Student: What is the target?

Tutor: It is a CxxH/CxxC protein from Shouchella clausii, possibly just one domain of it. The site is mostly loops, with many acidic side chains and some nonpolar ones.

Student: The binder is a nanobody, and I number each chain sequentially, without an antibody scheme.

Target: MARLNCKCGELLTNSLSPNNIELVVYTDEEWDDIINQAEKIDPLSIPEPRYEVWRCPKCERIYVFKEGEDGPYKTYILEK

Starting nanobody: QVQLQESGGGLVQAGGSLRLSCVASGRTFRLRAMVWFRQAPGKERKFVAAIQRTYTEYAESVKGRFTISRDNAKNTVHLQMNSLKPEDTAVYYCHSYESWKGIDYWGKGTQVTVSS

This is the structural model for those sequences.
């Protein structure tokens, strides 16, 4: 999963690491559980986000991807 | 469902180099930590290197000689092994842990043999 054509016309890719497309997203409860594991946190102990989330840097649309779906992206668009 | 497949092992003389690859199938593999382990005959499986996003960690015994990297477009993690020593001889395994389901995924392993 390396590309998405944004509705604004921007081509989004995650092939670079780091990149300015992918967001690392946790709920407040998930984050609380992570940071309270220990006084110092091993970066490798941080669980992966539950959802893959991309943000278009041009138009700021947010796309959420879901594991278990039948392949291509599920896209959620914030309304004004 | 995640499947992991290693490749790139082989026989090499001491001082030589090999590049291992681990191809993952699955939808969100790149969100997880990917780890290389190795197991020498008669010994326990030992940590070699890990990558999670841009963060990398190495076992002290391989620092400066091995480099882990990730190719998101190909769902592949690489282990570049330079200045190989006979002590590096082992089966190398690719590993990923799925935190929310509590599931470990292991590849079948690839043999690396370093002759003196």
């Amino acid at each position: 999963m390396a590309r998405l054509n944004c509705k604004c016309g921007e081509l989004l890719t995650n092939s670079l690491s780091p990149n300015n497309i992918e967001l690392v997203v946790y709920t407040d409860e998930e984050w609380d559980d992570i940071i309270n594991q220990a006084e110092k946190i091993d970066p490798l102990s941080i669980p992966e986000p539950r959802y893959e989330v991309w943000r278009c840097p041009k138009c700021e649309r947010i796309y959420v991807f879901k594991e278990g779906e039948d392949g291509p992206y599920k896209t959620y668009i914030l309304e004004k | 469902q995640v499947q992991l497949q290693e490749s790139g092992g082989g026989l090499v003389q001491a001082g030589g180099s090999l590049r291992l690859s681990c191809v993952a199938s699955g939808r969100t593999f790149r969100l997880r930590a990917m780890v290389w382990f190795r197991q020498a005959p008669g010994k326990e499986r030992k940590f070699v290197a890990a990558i999670q996003r841009t963060y990398t960690e190495y076992a002290e015994s391989v620092k400066g000689r091995f480099t882990i990297s990730r190719d998101n477009a190909k769902n592949t993690v690489h282990l570049q092994m330079n200045s190989l020593k006979p002590e590096d001889t082992a089966v190398y395994y690719c590993h990923s842990y799925e935190s929310w389901k509590g599931i470990d995924y292991w590849g079948k392993g690839t043999q690396v043999t370093v002759s003196s």

How do they meet?

Tutor: The binder's CDR1 lies by target E22, E48, E52 and E67. CDR2 covers target P43 and L44, and in CDR3, W100 rests against target E30, P47, E48 and R50. All structures and outcomes here are model predictions, untested by experiment. Each mutant carries binder edits and is compared with the baseline, the best design so far.

Student: What does R32E+E57Y do?

Tutor: It ranks far worse. In the baseline, binder R32 forms a salt bridge with target E48, and binder E57 lies against target L44. The mutant cannot be placed reliably, so its contacts are unknown. Facing E48 with another acid is a plausible cause, though the tyrosine may contribute.

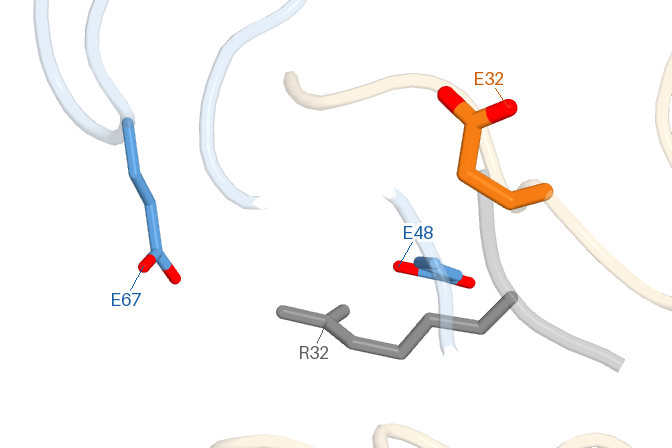
R32E is shown near target E48 and E67, with the old side chain gray, the new one orange and target residues blue. These views use one predicted model apiece and draw its polar contacts as dashes; the text goes by what most predictions agree on, which may be fewer bonds.

Student: And T28S+Y55W?

Tutor: This mutant ranks worse. Binder T28 normally hydrogen-bonds to target E67, while Y55 in CDR2 covers target P43 and L44. Serine drops a methyl group and tryptophan adds bulk, but the predicted arrangement is too uncertain to say which matters.

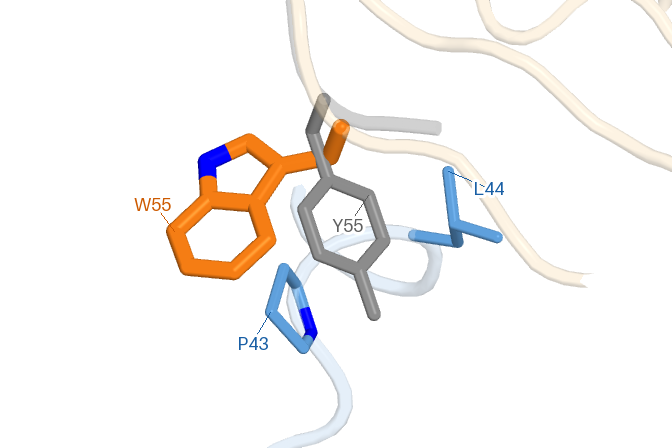
Y55W is shown with target P43 and L44.

Student: What about L31Y+Q52R?

Tutor: The ranking is about the same. In CDR1, tyrosine trades leucine's contact with target E48 for P49 and a hydrogen bond to E22. In CDR2, glutamine bonds to the backbone of target I46, and arginine extends that bonding to P43 and P47. Binder T28 and N72 lose hydrogen bonds, however, so gains and losses may cancel. The starting design remains the baseline.

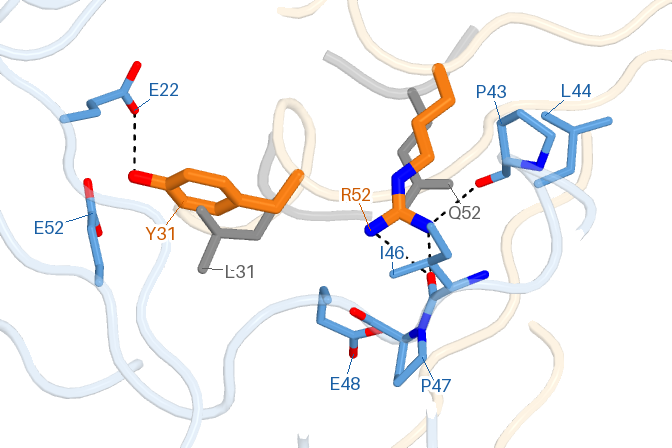
L31Y+Q52R is shown with target E22, P43, I46, P47, E48 and E52.

Student: How does Q52R+E57R fare?

Tutor: It ranks better and becomes the baseline. Binder R52 again bonds to the target backbone. At binder position 57, a glutamate uncomfortably near target D42 gives way to an arginine that forms a salt bridge with it and still touches L44. Turning repulsion into attraction probably helps, although neither edit appears alone.

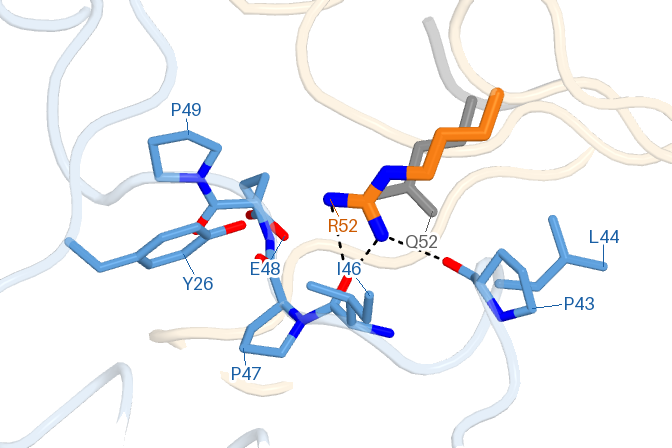
Q52R is shown with target P43, I46 and P47.

Student: What happens with L31V+R57I?

Tutor: That ranks worse. The shorter valine keeps target E48 but no longer reaches E52. Isoleucine gives up the bridge to target D42 and only grazes L44, suggesting that a nonpolar side chain cannot stand in for arginine's charge and reach.

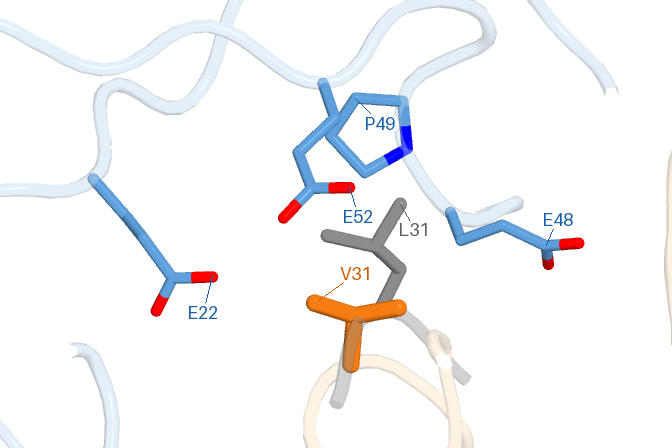
L31V is shown with target E48 and E52.

Student: And R57A+Y97I?

Tutor: It also ranks worse. Alanine loses the bridge to target D42 and most contact with L44, while in CDR3, isoleucine loses tyrosine's faint touch on target E48. The shared loss of R57 in these two mutants points to the bridge, without isolating it.

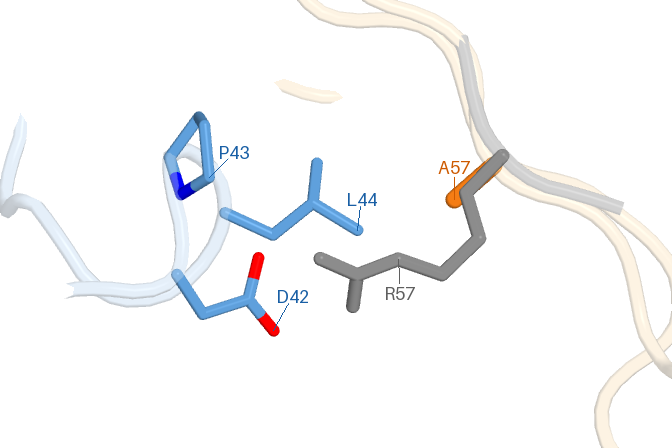
R57A is shown with target D42, P43 and L44.

Student: What does G26N+Y97H give?

Tutor: A mutant that ranks better, so both edits join the baseline. Binder position 26 shifts from brushing target E67 to brushing G68, and H97 is as marginal to target E48 as the tyrosine. Binder R27 gains a hydrogen bond to the backbone of target D70. CDR1 may settle differently, but the edited residues' own contacts do not explain the gain.

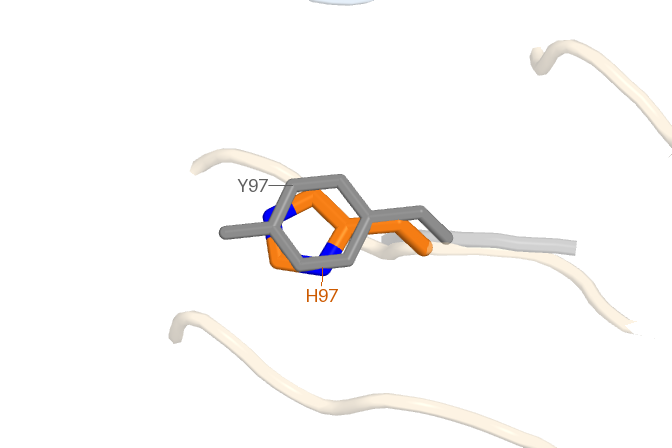
Y97H is shown, with no target residue near enough to draw.

Student: What about R53S+Y55P?

Tutor: This one ranks far worse. In the baseline, binder R53 forms a salt bridge with target E22, whereas serine merely skims S17. Proline keeps target P43 but loses L44, and it may distort CDR2. Contacts also disappear in CDR1, so the disturbance seems to spread.

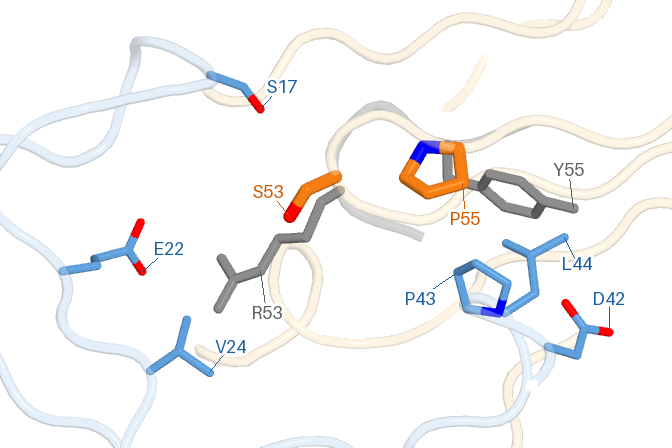
R53S+Y55P is shown with target S17, E22, P43 and L44.

Student: And L31V+R52M+K101D?

Tutor: Together they rank worse. Valine loosens the contact with target E48. Methionine lies against target P43 and L44 but lacks arginine's backbone hydrogen bonds. In CDR3, aspartate removes lysine's salt bridge to target E67 and adds negative charge near an acidic surface. Any of these could be responsible.

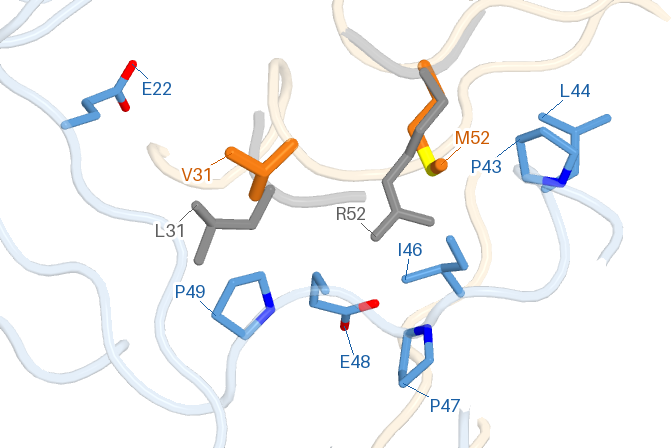
L31V+R52M is shown with target P43, L44, I46 and E48.

Student: How does R27E+L31P do?

Tutor: It ranks worse than the baseline. Binder R27 forms a salt bridge with target E52, leans on F65 and bonds to the D70 backbone. Glutamate loses all that and only brushes target M1 and A2, as repulsion from E52 might lead us to expect. Proline still touches target E48, though it could strain the loop.

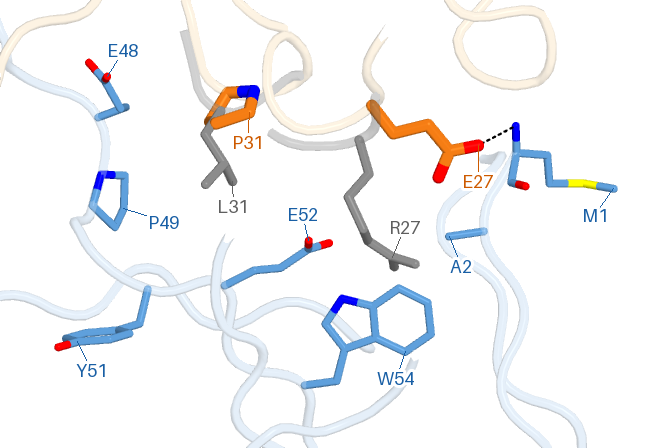
R27E+L31P is shown with target M1, A2, E48 and E52.

Student: What about R30G+G102K?

Tutor: The ranking is essentially unchanged, and the baseline stays. Glycine gives up binder R30's contact with target N14, while CDR3 position 102 has no lasting contact before or after. R30 seems dispensable, and extra positive charge without a partner brings no evident benefit.

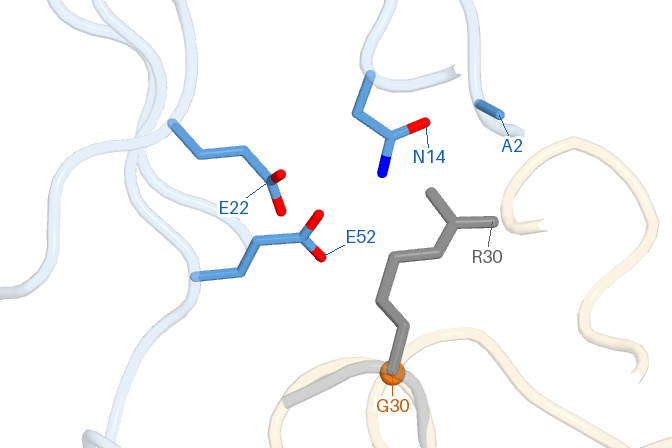
R30G is shown with target N14 and E22.

Student: And L31H+R32Q?

Tutor: That pair ranks worse. Histidine leaves target E48 for P49 and a hydrogen bond to E22. Glutamine still touches target E48 but cannot form arginine's salt bridge, and binder R27 loses target F65 and D70. The new hydrogen bond apparently does not make up for these losses.

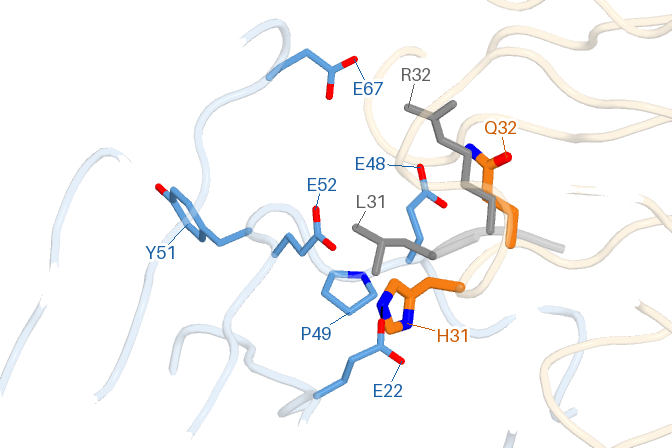
L31H+R32Q is shown with target E22, E48 and P49.

Student: What does L31R+A50L do?

Tutor: It ranks far worse. Arginine swaps leucine's contact with target E48 for a salt bridge to E52. In CDR2, L50 touches target L44 just as alanine does, but binder R52 loses its bond to the P43 backbone, and R27 its bond to D70. The larger side chains may crowd their neighbours, so a new salt bridge guarantees nothing.

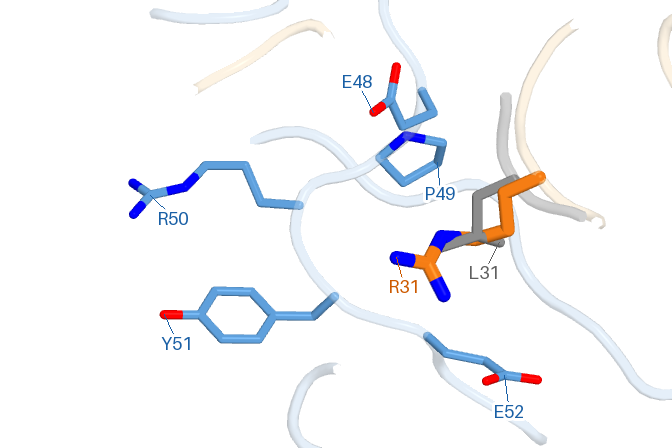
L31R is shown with target E48, P49 and E52.

Student: And Y55G+R57K?

Tutor: The mutant ranks far worse. Glycine removes the ring covering target P43 and L44, and lysine keeps the charge that suits target D42 but changes its reach and shape. No dependable binding arrangement emerges, so I can only suspect the missing ring as the larger loss.

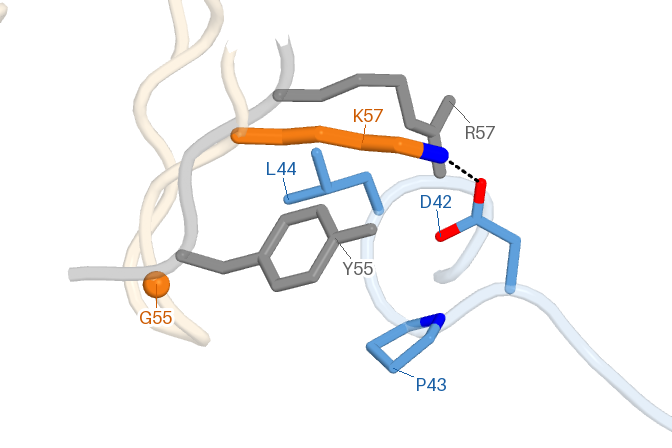
Y55G+R57K is shown with target D42, P43 and L44.

Student: What about T56I+E98D?

Tutor: It ranks about level, and neither edit is kept. CDR2 position 56 stays clear of the target with either side chain. In CDR3, aspartate is shorter than glutamate but remains an acid near target E48 and E67. Binder N26 and T28 gain contacts with target G68, to no evident effect.

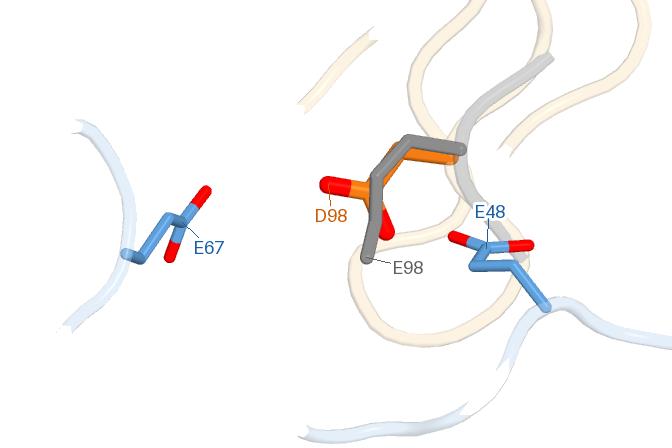
E98D is shown with target E48 and E67.

Student: And R30L+R52F+E98D?

Tutor: This mutant ranks better and becomes the baseline. Leucine has only a faint contact with target N14, and D98 still sits near the same acids. Phenylalanine replaces arginine's backbone hydrogen bonds with broad contact across target P43, L44, I46 and E48. Binder R53, T54 and N72 also gain contacts, with target V24, P18 and N14 respectively. A flat ring suits this largely nonpolar patch, and earlier mutants that remove R30 or carry E98D rank level. F52 is therefore the likeliest contributor, though it is not isolated.

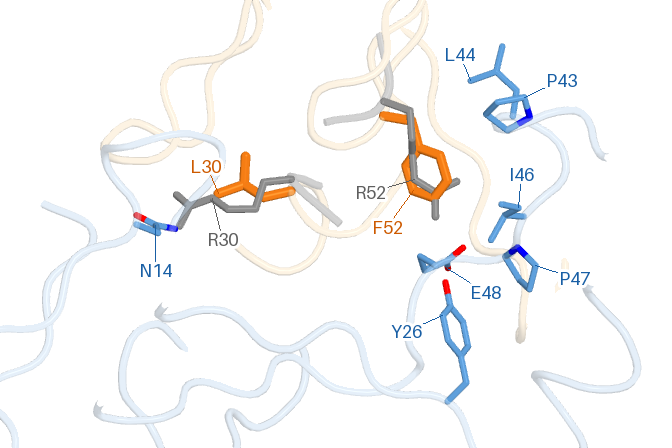
R30L+R52F is shown with target N14, P43, L44, I46 and E48.

Student: Which design is best overall?

Tutor: That last one, which differs from the start by G26N+R30L+Q52F+E57R+Y97H+E98D. It ranks far better than the starting design, and its predicted interface is moderately confident.

Final nanobody: QVQLQESGGGLVQAGGSLRLSCVASNRTFLLRAMVWFRQAPGKERKFVAAIFRTYTRYAESVKGRFTISRDNAKNTVHLQMNSLKPEDTAVYYCHSHDSWKGIDYWGKGTQVTVSS

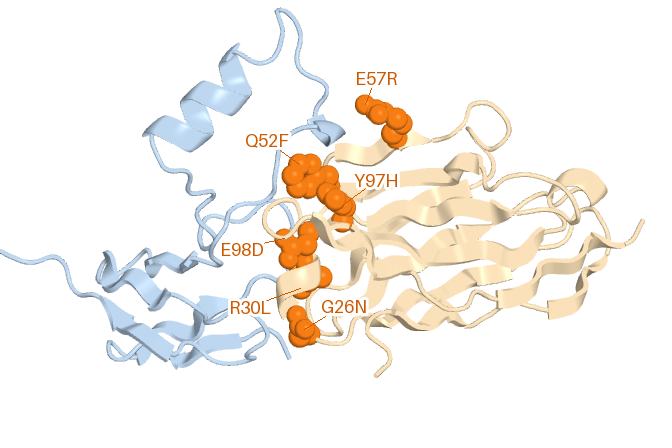
The final complex shows the target in pale blue, the binder in pale orange and side chains that differ from the start as orange spheres.

Student: So what does this target want from a binder?

Tutor: The predictions favor positive side chains placed against particular target acids: binder R27 with E52, R32 with E48 and E67, R53 with E22, R57 with D42, and K101 with E67. They also favor covering target P43 and L44 with aromatic rings at binder F52 and Y55, beside a small A50. Binder L31 is best retained, as no mutant replacing it ranks better. Binder S99 and W100 hold target P47 and E48, though no edit probes them, while positions 30, 56 and 102 seem tolerant.

Because the edits come in groups, these preferences are inferences. They argue against neutralizing or reversing the paired charges, replacing Y55, putting proline at binder position 31 or 55, and adding bulk at 50.